# Designing a nanobody against an AraC-type domain

The target is an AraC-type arabinose-binding/dimerisation domain-containing protein from Bacteroidota.

Target sequence: MQAKYNEATVNRPKGDRVIDAPFVQIDVEKYSRQLKKEPAWEKSDRNSITVFKTVGFTMVIMRLHKDASMNNSVDGLLTIQVLEGSIECMVGSKTTTVEKNQLVTLHPEVVHTIRAREDSLLLLTNNIAI

Starting nanobody, numbered sequentially: EVQLLESGGGLVQPGGSLRLSCAASGRIYNLNVMAWFRQAPGKERELVSEIYSRGTTNYADSVKGRFTISRDNSKNTLYLQMNSLKPEDTAVYYCNAVEGNYLKSKPYWGQGTLVTVSS

All structures and binding effects here come from computation rather than experiment.

1. What does Tyr29→Asp do in the nanobody's CDR1? It is predicted to weaken binding. In the parent, the best design so far, the tyrosine rests against the target's Asn71. The mutant has no reliable pose, so losing that ring contact is only a possible explanation.

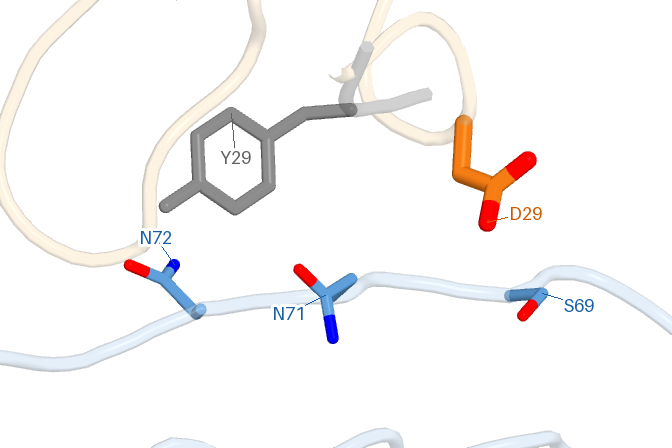
Tyr29→Asp near Ser69, Asn71 and Asn72, with the old side chain gray, the new one orange and target residues blue. The close-ups each come from a single predicted structure, whose polar contacts are dashed; some don't hold up in repeat predictions, and the text doesn't count them.

2. How does Asn30→Met/Asn32→Ser fare in the same loop? The pair is predicted to destabilize the complex. Asn30 grazes the target's Arg46 and Ser69 through Asn71, while Asn32 brushes target residues Ser44 through Arg46. These faint contacts explain little, and the mutant's placement is uncertain.

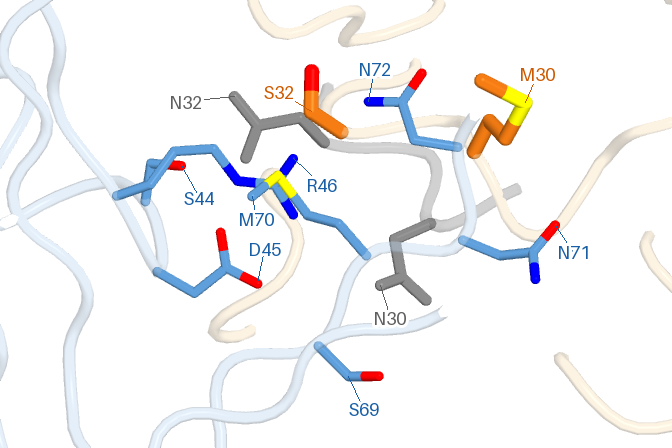
Asn30→Met/Asn32→Ser beside target residues Ser44 through Arg46 and Ser69 through Asn72.

3. What happens with Tyr102→Glu in CDR3? The mutation is predicted to impair binding. The tyrosine nestles among the target's Met62, Met70, Asn72, Leu78, Ile114 and Leu124 and hydrogen-bonds to its His112. No dependable pose emerges for glutamate, whose charge probably suits this largely hydrophobic pocket poorly.

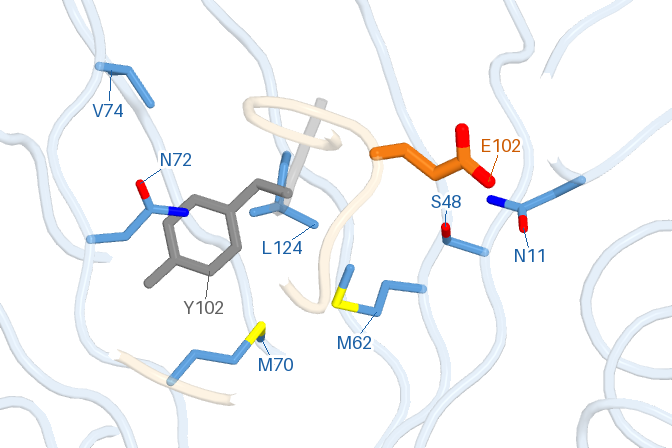
Tyr102→Glu overlaid on the parent's pose, near the target's Met62, Met70 and Leu124.

4. And Asn30→Pro/Tyr52→Arg, across CDR1 and CDR2? Together they are predicted to weaken binding. Proline restricts the backbone where Asn30 skims the target, and arginine replaces a ring lying against the target's Lys43. Either could matter, and the mutant cannot be placed with confidence.

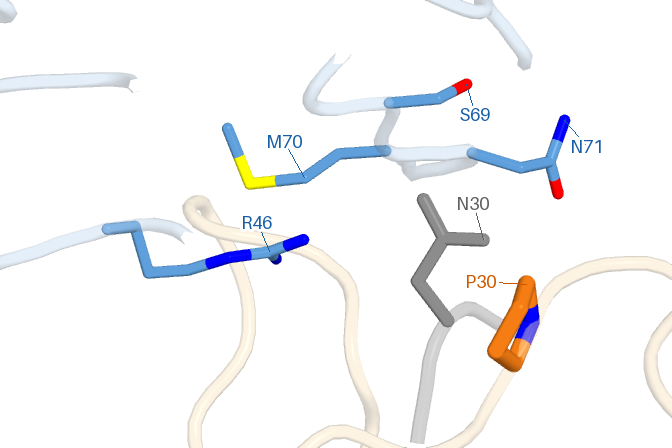
Asn30→Pro overlaid on the parent's pose, near the target's Arg46, Met70 and Asn71.

5. What comes of Tyr52→Glu/Arg54→Asn in CDR2? This combination is predicted to destabilize the complex. Both original residues touch the target's Lys43, and Arg54 also reaches its Ser44, Asp45 and His65. Smaller side chains may cover this patch less well, though the new pose is unresolved.

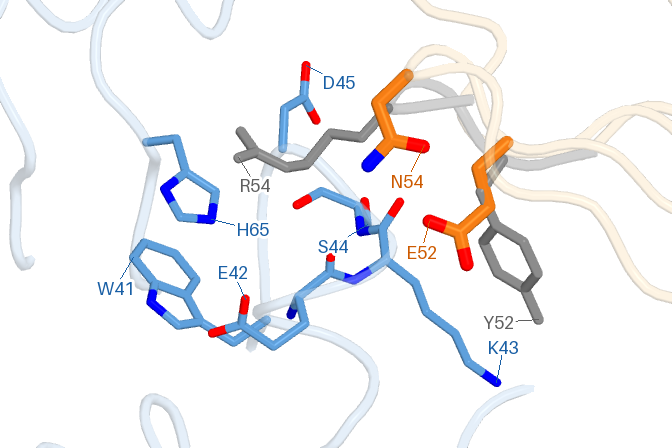
Tyr52→Glu/Arg54→Asn overlaid on the parent's pose, near the target's Lys43, Asp45 and His65.

6. What does Tyr52→Arg do alone? It is predicted to impair binding, so trial 4's decline need not depend on proline. Without a trustworthy pose, one can only infer that arginine poorly replaces the flat ring against the target's Lys43.

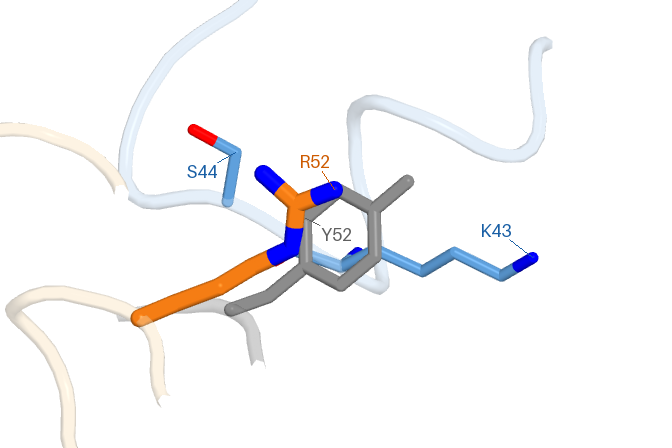
Tyr52→Arg beside the target's Lys43 and Ser44.

7. How about the opposite charge, Tyr52→Glu, alone? This is also predicted to weaken binding, again with an uncertain pose. Glutamate could in principle pair with the target's Lys43. That both charges do worse suggests what counts is the ring's contact with the lysine's hydrocarbon stem.

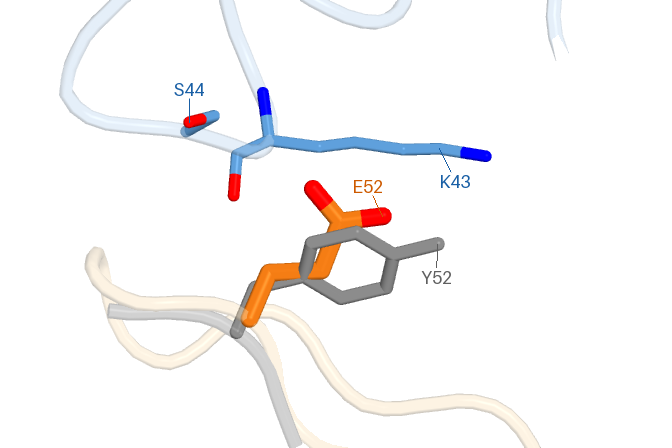
Tyr52→Glu beside the target's Lys43 and Ser44.

8. What follows from Tyr29→Asp/Leu103→Phe, in CDR1 and CDR3? The pair is predicted to strengthen binding and becomes the parent. Phenylalanine keeps leucine's contacts with the target's Thr58, Val74 and Asn126 and adds Val60, Leu78, Leu124 and Thr125. Asp29 only brushes the target, while the binder's Asn30 settles against target Met70. Since Tyr29→Asp alone did worse, the gain likely comes from the ring filling a hydrophobic hollow.

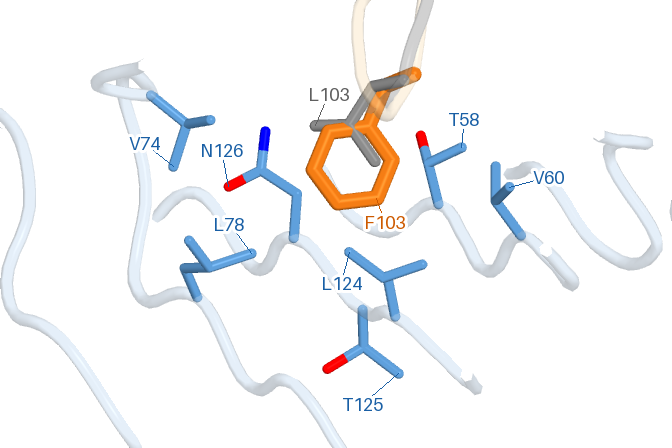
Leu103→Phe among the target's Thr58, Val60, Val74, Leu78 and Leu124.

9. Does Glu99→Arg in CDR3 make a difference? It is predicted to leave binding about the same and is not kept. Glutamate has no steady target contact, and arginine merely grazes the target's Asn71. The binder's Asn30 gains a hydrogen bond to target Asn72 while its Gly100 loses one to target Arg46, perhaps an even trade.

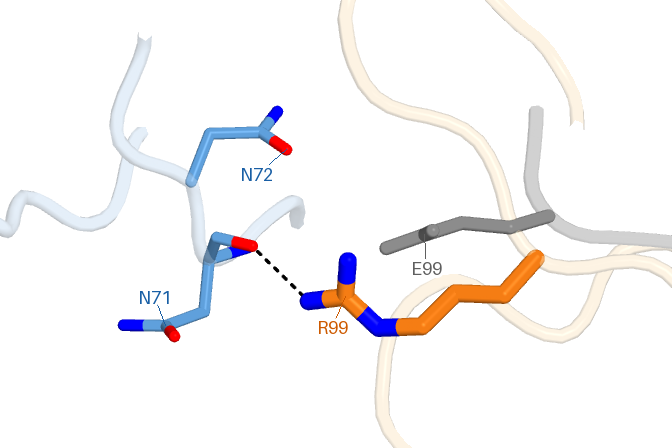
Glu99→Arg near the target's Asn71 and Asn72.

10. What is the effect of Asn30→Gly/Tyr102→Asp? The pair is predicted to destabilize the complex severely, leaving no credible pose. In the parent, Asn30 touches the target's Met70 and hydrogen-bonds to its Asn71 backbone, and Tyr102 fills the pocket by target His112. Removing one side chain and putting a charge in that pocket could both contribute.

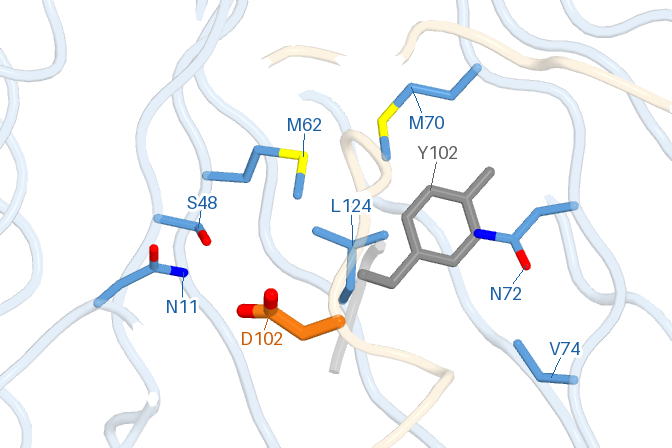
Tyr102→Asp overlaid on the parent's pose, near the target's Met62, Met70 and Leu124.

11. How does Asp29→Phe/Phe103→Leu compare? It is predicted to impair binding. Phe29 only skims the target's Ser69, and the binder's Asn30 loses its contact with target Met70. Leucine gives up the target's Val60, Leu78, Leu124 and Thr125, consistent with that hollow preferring the larger ring, though both mutations may play a part.

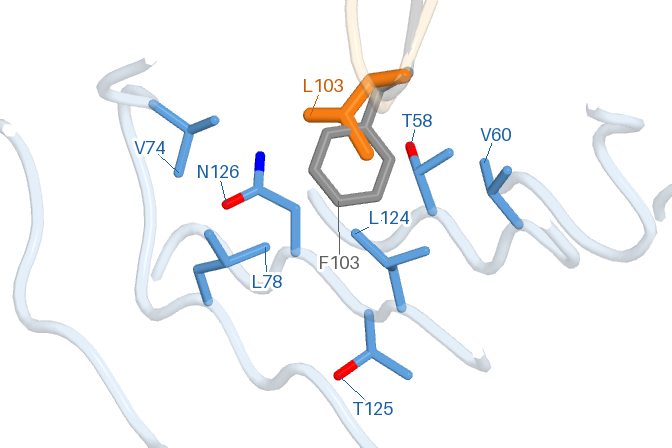
Phe103→Leu among the target's Thr58, Val60, Val74, Leu78 and Leu124.

12. What about Thr56→Ile in CDR2? Predicted binding is essentially unchanged, and the parent stays. Either side chain leans on the target's Lys43, so the hydroxyl seems dispensable. A new hydrogen bond from the binder's Arg54 to target His65 brings no evident benefit.

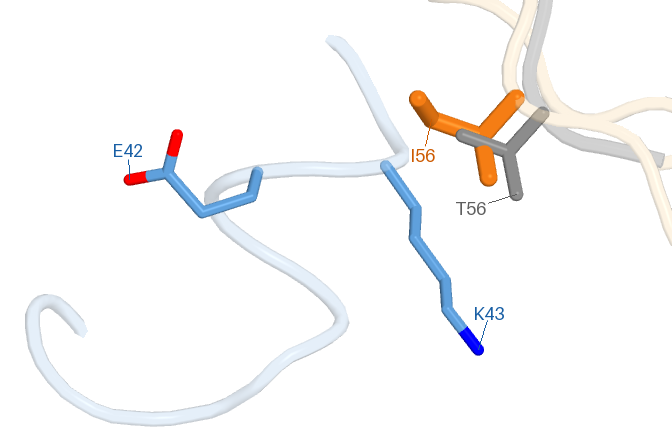
Thr56→Ile beside the target's Glu42 and Lys43.

13. What do Leu31→Ile/Asn101→Gly do in CDR1 and CDR3? They are predicted to stabilize the complex, and both carry forward. Position 31 has no steady target contact before or after, and position 101 still just brushes the target's Met62, Met70 and Asn72. The binder's Asp29 now rests against target Asn71. The loops may sit better, but the mutated residues' own contacts don't explain the gain.

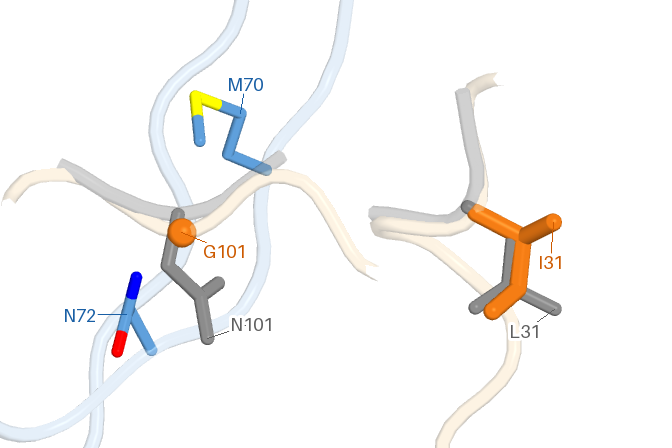
Leu31→Ile/Asn101→Gly near the target's Met70 and Asn72.

14. Where does Asn30→Val/Ser105→Tyr lead? It is predicted to weaken binding sharply. Valine loses Asn30's contact with the target's Met70 and its hydrogen bond to the Asn71 backbone. In CDR3, tyrosine loses Ser105's hydrogen bond to target Asn11. The binder's Arg54 also drops a backbone bond with target Lys43, although its Asn32 gains a hydrogen bond to target Ser44. Both sites may need small polar groups, but their effects are not separated.

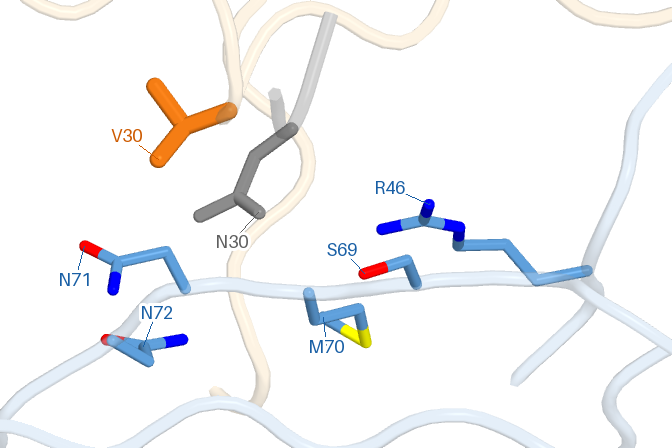
Asn30→Val near the target's Arg46, Met70 and Asn71.

15. What does Asn32→Asp change in CDR1? The mutation is predicted to improve binding and joins the parent. Asparagine only grazes the target's Ser44, whereas aspartate forms a salt bridge with its Arg46. The two side chains are nearly the same size, so charge is the likely reason.

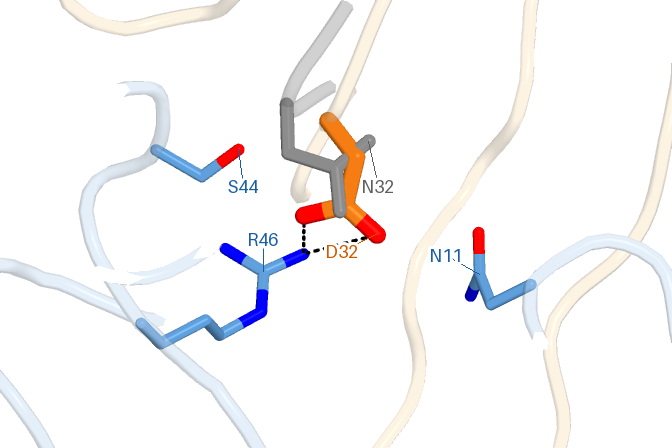
Asn32→Asp near the target's Asn11, Ser44 and Arg46.

16. How do Thr56→Val/Pro107→Met fare in CDR2 and CDR3? They are predicted to strengthen binding, and both are kept. Valine touches the target's Lys43 as threonine did, and methionine takes over proline's contact with target Val10. A closer hydrophobic fit is possible, but the unchanged partners reveal neither the cause nor which mutation matters.

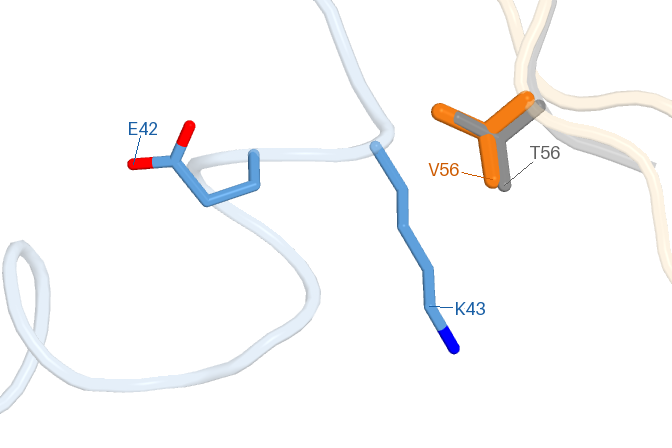
Thr56→Val beside the target's Glu42 and Lys43.

17. What happens with the charge reversal Asp32→Lys? It is predicted to destabilize the complex greatly and is not kept. The salt bridge to the target's Arg46 disappears, and lysine only brushes target Asn11 and Ser44. The binder's Asp29 also loses its hold on target Asn71, and its Asn30 loses a backbone hydrogen bond to Arg46. Repulsion from that arginine plausibly unsettles CDR1.

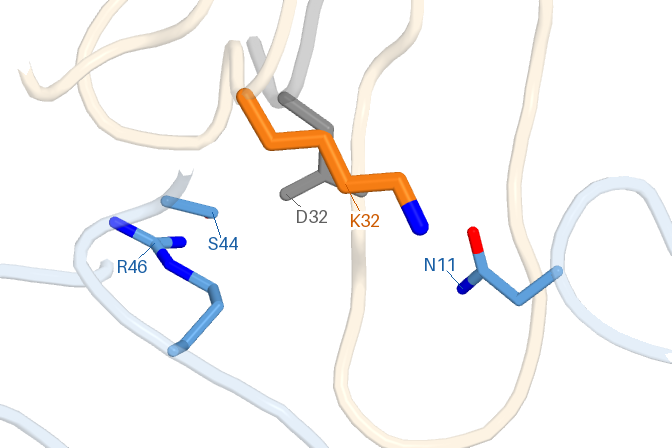
Asp32→Lys near the target's Asn11, Ser44 and Arg46.

The best design comes from trial 16 and carries Tyr29→Asp/Leu31→Ile/Asn32→Asp/Thr56→Val/Asn101→Gly/Leu103→Phe/Pro107→Met. It is predicted to bind far better than the starting nanobody, with a confidently modelled interface.

Final sequence: EVQLLESGGGLVQPGGSLRLSCAASGRIDNIDVMAWFRQAPGKERELVSEIYSRGVTNYADSVKGRFTISRDNSKNTLYLQMNSLKPEDTAVYYCNAVEGGYFKSKMYWGQGTLVTVSS

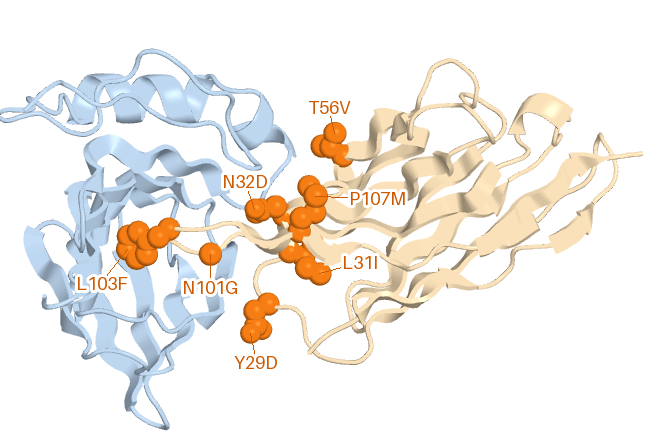
The final complex, with the target pale blue, the binder pale orange and side chains that differ from the start as orange spheres.

For this target, the predictions favor two aromatic anchors in CDR3: Tyr102 in the hydrophobic pocket by the target's His112, and Phe103 against its Val60, Leu78 and Leu124. In CDR1, they favor a negative charge at position 32 facing target Arg46, with Asn30 contacting target Met70 and Asn71. In CDR2, they favor Tyr52 against target Lys43, alongside Arg54 and a small branched side chain at 56.

At the edge, the best design hydrogen-bonds Ser105 to the target's Asn11 and sets Met107 against its Val10, though neither was changed alone. The predictions argue against acidic residues at binder position 102, either charge at 52 and lysine at 32. More tentatively, they disfavor replacing Asn30 or enlarging Ser105.